# Shaping a minibinder interface on a halobacterial polyketide cyclase family protein

A tryptophan on one of the target's helices is the most distinctive residue of this site, offering both a broad aromatic face and a hydrogen-bond donor. Basic residues and an isoleucine surround it, and the neighbouring loops are rich in nonpolar side chains. The target is a Halobacteria protein of the polyketide cyclase / dehydrase and lipid transport family, or possibly one domain of it, and the binder is a 71-residue helical minibinder.

Target sequence: MREVARSRFVSATPAELDHLLTPRRLVEYEGSFSVDSVDERNGETVVTASGPGLQFQLRFESRANGYYYEQAGDLGPFEAMETTVTVDRENEGSQVTMESRVALSLSIPFADRIAGWKRRGELDRALDTLAAEC

Starting design: DEEEEEEEEEEEEEEEDLELREYIKEILRKYLRMFRRGEPRLLRKSGISVEQVAFLYIIYLELEESIRERQ

Predicted complex (target, then binder):
């Protein structure tokens, strides 16, 4: 598995981010997949997402200052993916940090580097898009 | 100096992206040859699905775009 982390300052307080940092928007901000549905059950949120020839689920758990989410089941673009989003107040805005662990489903040499590169791009897009909406 | 450190990091990122692009290109070429030969036994032996190859191709395209944008 490969670990990647990206962090960015945004011009919104944690309270202002409550309506921007949602499970649906996080998936949309990453820019790789469309959201088909969002289901909330028993304190969990399950996002069903899709791309060319692929549909999969992400399970989200709320945290005191962010989210944790992972690929649910055996289907997905990665063999495994889990991400933690943390929001810390800084001055008149927030520092938003996303940390992921990923593994590529394809068994090839350098699979971890490839997975890390792909996920890093997704995290960068998510943080850049979030910053642009603040 | 910060300027020298930033230039070194950019050069390392460019080299890494180029290395990954070339590597992935070779893997995709291998899969294309397998499909062109129409050999079901080779496909089953590889254990590779069309979905996995498509995802790898998407990554390749994103790498190509990233490299082009740095020009």
């Amino acid at each position: 598995m490969r670990e990647v982390a990206r962090s960015r300052f945004v011009s919104a307080t944690p309270a202002e981010l409550d309506h921007l940092l949602t499970p649906r928007r996080l998936v949309e901000y990453e820019g790789s997949f469309s959201v088909d549905s969002v289901d909330e059950r028993n304190g969990e949120t399950v996002v069903t997402a899709s791309g060319p020839g692929l549909q999969f689920q992400l399970r989200f758990e709320s945290r005191a200052n962010g989210y944790y989410y992972e690929q649910a089941g055996d289907l997905g673009p990665f063999e495994a993916m889990e991400t933690t989003v943390t929001v810390d107040r800084e001055n008149e805005g927030s520092q938003v940090t996303m940390e992921s662990r990923v593994a590529l489903s394809l068994s090839i040499p350098f699979a971890d580097r490839i997975a890390g590169w792909k996920r890093r791009g997704e995290l960068d897009r998510a943080l850049d898009t979030l910053a642009a909406e603040c | 100096d910060e300027e020298e450190e930033e230039e070194e990091e950019e050069e390392e990122e460019e080299e890494e992206d180029l290395e990954l692009r070339e590597y992935i290109k070779e893997i995709l070429r291998k899969y294309l040859r397998m499909f062109r030969r129409g050999e079901p036994r080779l496909l089953r032996k590889s254990g590779i699905s069309v979905e996995q190859v498509a995802f790898l191709y998407i990554i390749y395209l994103e790498l190509e775009e990233s490299i082009r944008e740095r020009q």

All structures and effects on binding described here are computed, reflecting a model's assessment of the interface and no experimental measurement.

At the start, binder helix 1 lies along target Pro109, Phe110, Arg113, Ile114 and Trp117. Binder helix 3 runs from the target loops bearing Pro77, Phe78, Leu104 and Leu106 to target Trp117 and Lys118. Every substitution is in the binder, and each step is made from, and compared with, the best design so far.

## The tryptophan and the neighbouring nonpolar patch

Step 1, Asp17Glu + Glu62Asp, is predicted to strengthen binding and is carried forward. Binder Glu17 keeps the hydrogen bond to target Trp117 and, being longer, also rests against the ring. The shorter binder Asp62 still touches that tryptophan and pairs with target Lys118. A better fit around the indole is plausible, although neither substitution is tested alone.

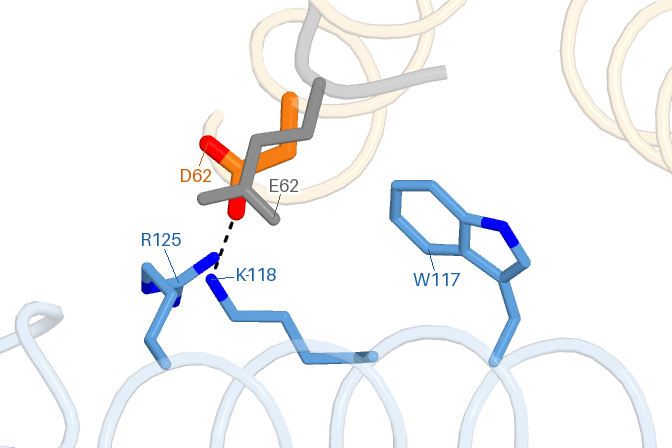
Glu62Asp is shown with the old side chain in gray, the new one in orange, and target Trp117, Lys118 and Arg125 in blue. Throughout, dashed lines are the polar contacts of just the one model drawn; the text counts only contacts that most of the models share.

In step 2, Glu19Asp + Glu51Tyr + Phe55Glu + Ile59Val, predicted affinity falls sharply. Binder Phe55 sits against target Phe33, Leu54, Pro77, Phe78, Leu104 and Lys118, whereas glutamate only grazes the proline. Replacing a ring with a charge at this largely nonpolar patch is probably costly. The salt bridges to target Arg113 and Lys118 also disappear, and binder Tyr51 finds no lasting partner.

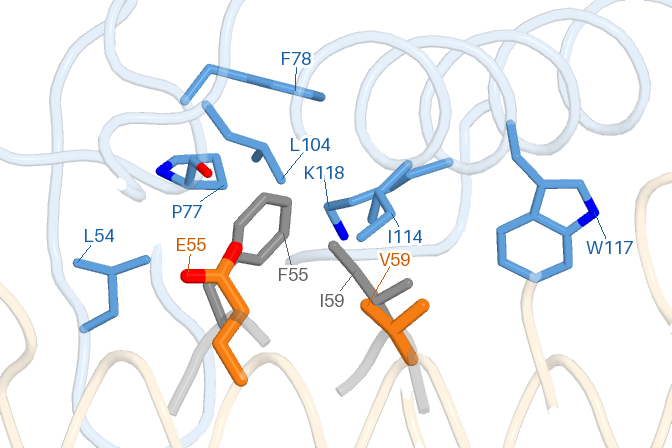
Phe55Glu + Ile59Val is shown with target Pro77, Phe78, Leu104, Trp117 and Lys118.

Step 3, Glu19Met + Glu51Ala + Phe55Tyr + Ile59Val, outperforms in silico and becomes the best design so far. Binder Tyr55 keeps a ring against target Pro77, Phe78, Leu104 and Lys118, and binder Val59 preserves the isoleucine's contacts. Binder position 19 trades its salt bridge with target Arg113 for nonpolar contact with target Phe110, while binder Ala51 largely withdraws from target Leu54. Ile59Val also features in step 2, so the loss there likely depends on its companions.

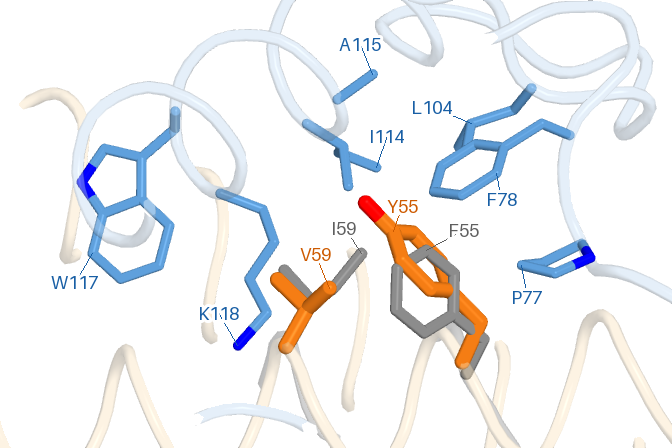
Phe55Tyr + Ile59Val is shown with target Pro77, Phe78, Leu104, Ile114 and Lys118.

## The target loop from Leu106 to Phe110 and its surroundings

Step 4, Glu13Arg + Tyr23Phe + Ala51Leu + Leu63Ser, is predicted to weaken binding. Without its hydroxyl, binder residue 23 stays in place but cannot hydrogen bond to the backbone of target Pro109. Binder Arg13 brings a like charge close to target Arg120, and binder Glu17 loses its hydrogen bond to target Trp117. These costs may outweigh the new contacts of binder Leu51 with target Gly76 and Pro77.

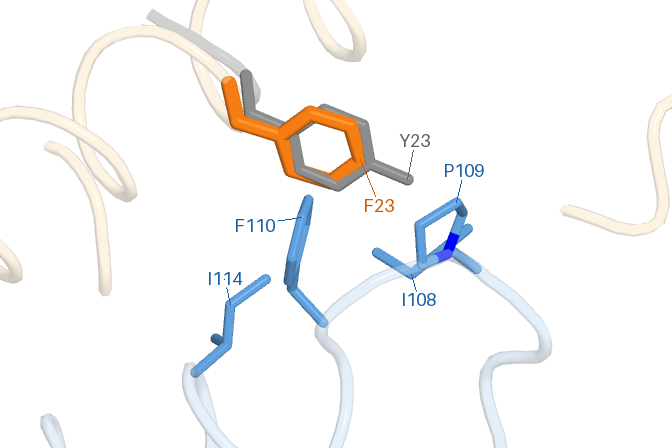
Tyr23Phe is shown with target Ile108, Pro109, Phe110 and Ile114.

With Met34Ile + Ile48Val in step 5, predicted binding is essentially unchanged, and the pair is not kept. Binder position 34 makes no steady contact in either form. At binder position 48, valine reaches target Leu106 as isoleucine does, suggesting that either branched side chain serves.

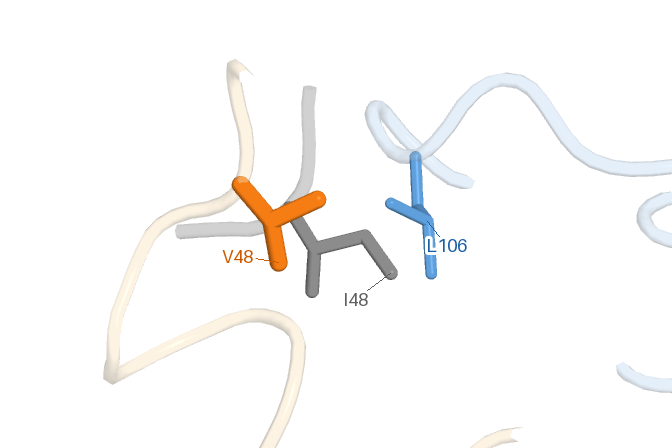
Ile48Val is shown beside target Leu106.

Step 6, Leu20Met + Ala51Leu + Ala54Arg + Leu56Ile, underperforms in silico. Binder Met20 loses the leucine's contact with target Arg113, binder Ile56 no longer reaches target Ile114, and binder Met19 leaves target Phe110. Binder Arg54 gains a hydrogen bond to the backbone of target Gly53, and binder Leu51 settles against the nearby loops, but these additions apparently do not offset a looser fit along the target helix.

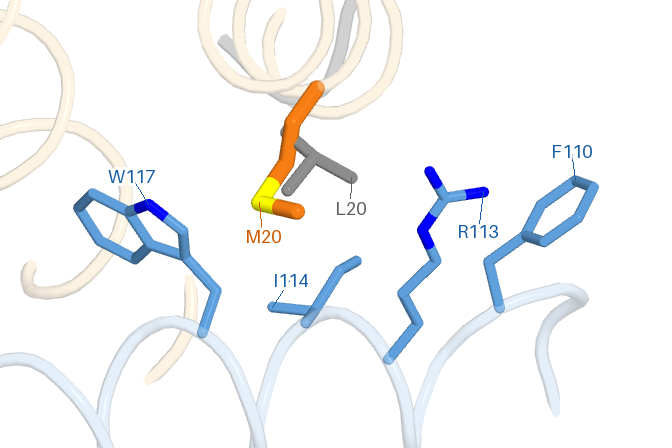
Leu20Met is shown with target Phe110, Arg113, Ile114 and Trp117.

## The Pro77 loop and the surface around Ile114

Predicted binding is weaker after step 7, Met19Leu + Tyr23Ile + Ala54Val + Tyr55Arg. Binder Arg55 retains much of the tyrosine's packing and adds hydrogen bonds to the backbone of target Asp74 and Gly76. However, binder Ile48, Gln52 and Leu56 all let go of target Leu106, and binder Ile23 touches only target Phe110. The new polar bonds seem a poor exchange for this nonpolar coverage.

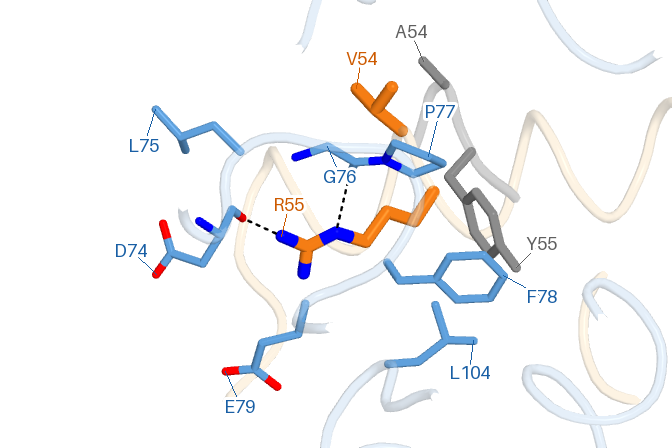
Tyr55Arg + Ala54Val is shown with target Asp74, Gly76, Pro77, Phe78 and Leu104.

Step 8, Glu13Gln + Ala51Val + Tyr55Leu + Val59Thr, is predicted to weaken binding greatly. Binder Leu55 reaches target Pro77 and Leu104 but misses Phe78 and Lys118, suggesting that nonpolar character alone cannot replace a ring. Binder Thr59 resembles valine in shape but carries a hydroxyl, and it keeps target Trp117 while losing Ile114 and Lys118. Either substitution could account for much of the decline.

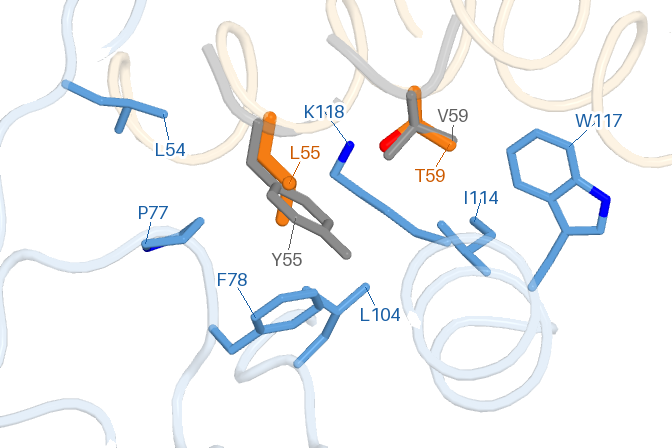
Tyr55Leu + Val59Thr is shown with target Pro77, Phe78, Leu104, Ile114, Trp117 and Lys118.

In step 9, Leu20Ala + Tyr23Trp, predicted affinity falls. Binder Trp23 spreads onto target Ile108 and Ala111 but gives up the hydrogen bond to target Pro109. Binder Ala20 retains only target Ile114, losing Arg113 and Trp117, and binder Met19 and Leu56 lose contacts too. The larger ring on the loop does not appear to compensate.

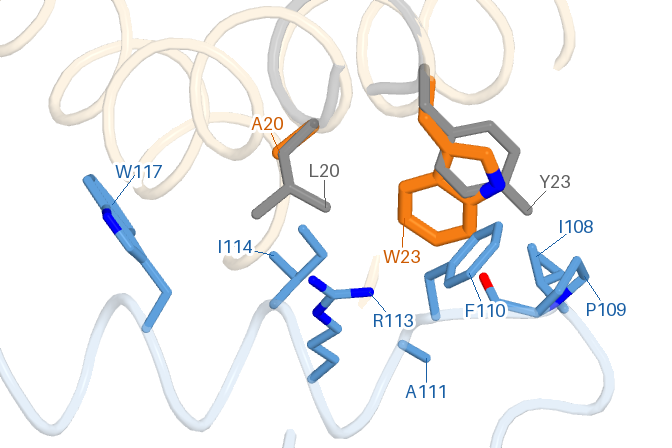
Tyr23Trp + Leu20Ala is shown with target Ile108, Pro109, Phe110, Arg113, Ile114 and Trp117.

Step 10, Glu13Gln + Tyr23Glu + Ala54Gly + Val59Glu, underperforms severely in silico. The binder cannot be placed reliably, so no new contacts are available to explain the result. On chemical grounds, carboxylates are poor replacements for side chains that cover target Ile114, and glycine may destabilize binder helix 3.

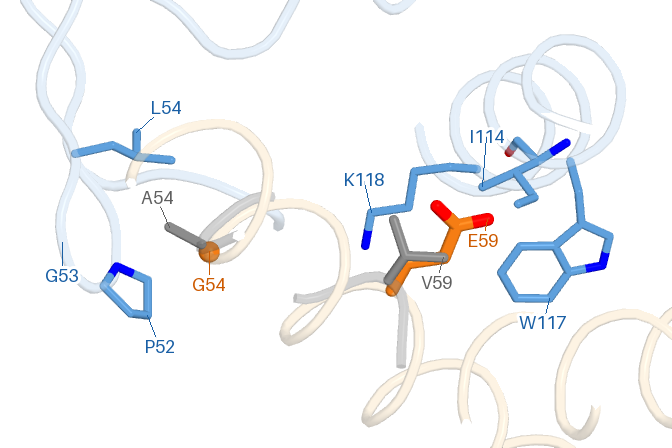
Val59Glu + Ala54Gly is shown with target Gly53, Ile114, Trp117 and Lys118.

## The basic residues and the flanking loops

Predicted binding is much weaker with step 11, Leu20Ala + Val50Asp + Ile58Ser + Asp62Trp. Binder Trp62 covers a broad surface that includes target Ser32, Trp117 and Glu122, but it cannot form the aspartate's salt bridges with target Lys118 and Arg125. Binder Ala20 again covers less than leucine, and binder Glu17 loses its hydrogen bond. These losses probably dominate, even though binder Ser58 now hydrogen bonds to target Lys118 and binder Glu65 pairs with target Arg125.

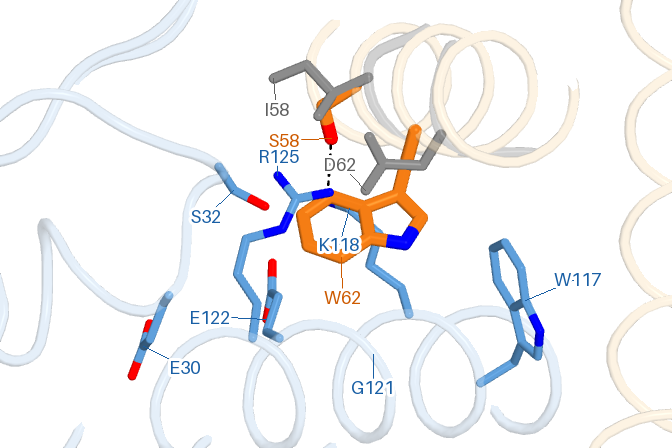
Asp62Trp + Ile58Ser is shown with target Ser32, Trp117, Lys118, Glu122 and Arg125.

In step 12, Glu14Leu + Tyr23Val + Tyr31Phe + Ile48Val, predicted affinity rises, and this design replaces that of step 3 as the best so far. Binder Val23 keeps only target Phe110, so the hydrogen bond to target Pro109 is dispensable here. Binder Phe31 now meets target Leu106, binder Ile27 and Leu56 reach target Ile108, and binder Glu16 pairs with target Arg113. Binder Leu14 has no steady partner. Closer coverage of the loop may explain the gain, although no single substitution can be credited.

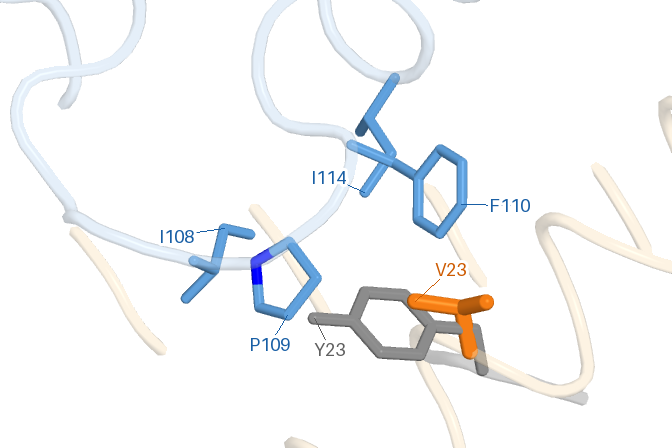
Tyr23Val is shown with target Ile108, Pro109, Phe110 and Ile114.

Step 13, Met19Glu + Val23Ile + Ala51Gly + Ser66Ala, leaves predicted affinity about level and is not adopted. Binder position 19 exchanges target Phe110 for a salt bridge with target Arg113, possibly an even trade. Binder Ile23 and Ala66 maintain their predecessors' contacts with target Phe110 and Trp117, respectively.

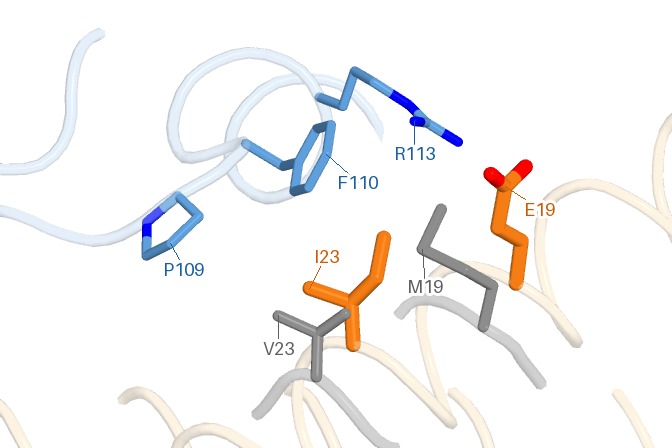
Val23Ile + Met19Glu is shown with target Pro109, Phe110 and Arg113.

Step 14, Glu17Ala + Ala51Leu + Gln52Arg + Leu56Ala, is predicted to weaken binding substantially. Binder Ala17 cannot hydrogen bond to target Trp117, and binder Arg52 loses the glutamine's hydrogen bond to target Ser105. Binder Ala56 falls short of target Ile108 and Ile114, while binder Phe31 and Val48 leave target Leu106. The damage appears to be spread across both helix and loop.

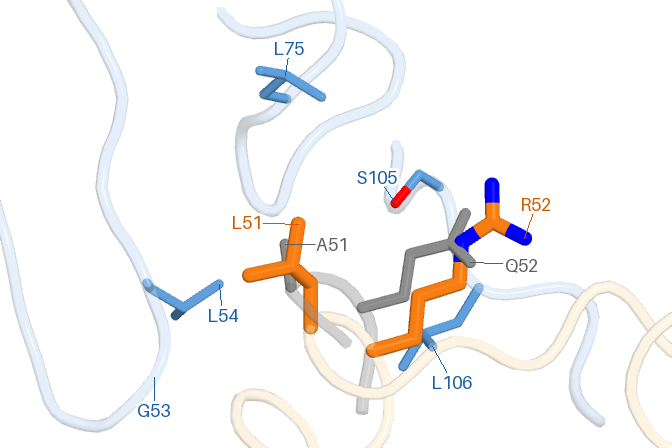
Ala51Leu + Gln52Arg is shown with target Leu54, Ser105 and Leu106.

## The helical face from Ile114 to Arg125

With Ile24Arg + Asp62Ala in step 15, predicted affinity falls steeply. Binder Ala62 still touches target Trp117 and Lys118 but has no charge to pair with Lys118 or Arg125. Binder Arg24 loses the isoleucine's contact with target Ile114, and binder Glu17 leaves the tryptophan. The result agrees with step 11 in suggesting a role for the acid, although neither step isolates it.

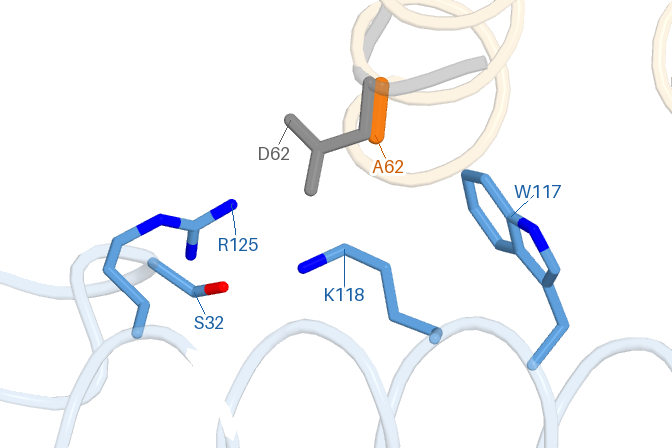
Asp62Ala is shown with target Ser32, Trp117, Lys118 and Arg125.

Step 16, Glu16Pro + Ile58Val + Val59Ile + Ser66Ile, underperforms by a wide margin in silico. Binder Ile59 and Ile66 keep the existing contacts and binder Val58 meets target Pro52, so packing explains little. Binder Pro16 removes a salt bridge with target Arg113 and, lacking a backbone amide hydrogen, may distort helix 1. Binder Asp62 also loses its pairing with target Arg125.

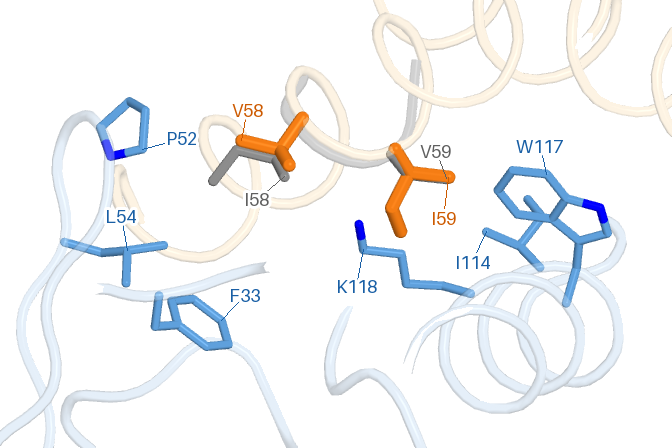
Val59Ile + Ile58Val is shown with target Pro52, Ile114, Trp117 and Lys118.

## The whole interface

The best design overall comes from step 12 and accumulates the substitutions of steps 1, 3 and 12. Its predicted binding is far stronger than that of the starting design, and its interface is modelled with confidence.

Final design: DEEEEEEEEEEEELEEELMLREVIKEILRKFLRMFRRGEPRLLRKSGVSVAQVAYLYIVYLDLEESIRERQ

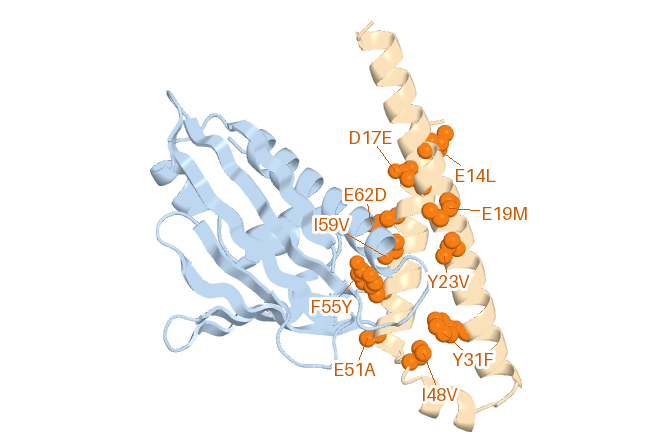
The final complex is shown with the target in pale blue, the binder in pale orange, and side chains that differ from the start as orange spheres.

Because substitutions always come in groups, the preferences at individual positions are inferences. The predictions favor an aromatic ring, tyrosine or phenylalanine, at binder position 55 against target Pro77, Phe78 and Leu104. Around target Ile114 and Trp117, they favor the aliphatic cluster of binder Leu20, Ile24, Leu56 and Val59. Binder Val23, Ile27, Phe31 and Val48 extend this nonpolar surface over target Leu106, Ile108 and Phe110.

At the edges, the predictions favor binder acids: Glu16 for target Arg113, Glu17 for target Trp117, and Asp62 for target Lys118 and Arg125. Binder Gln52 supplies a hydrogen bond to target Ser105. Binder position 19 appears to accept methionine or glutamate, and position 51 fares best when small.

The predictions disfavor charged or non-aromatic residues at binder position 55, polar or charged residues at 24 and 59, alanine at 20 or 56, loss of the acid at 62, and proline within helix 1. Added bulk or hydrogen bonds are not expected to help when they come at the expense of the existing nonpolar packing and salt bridges.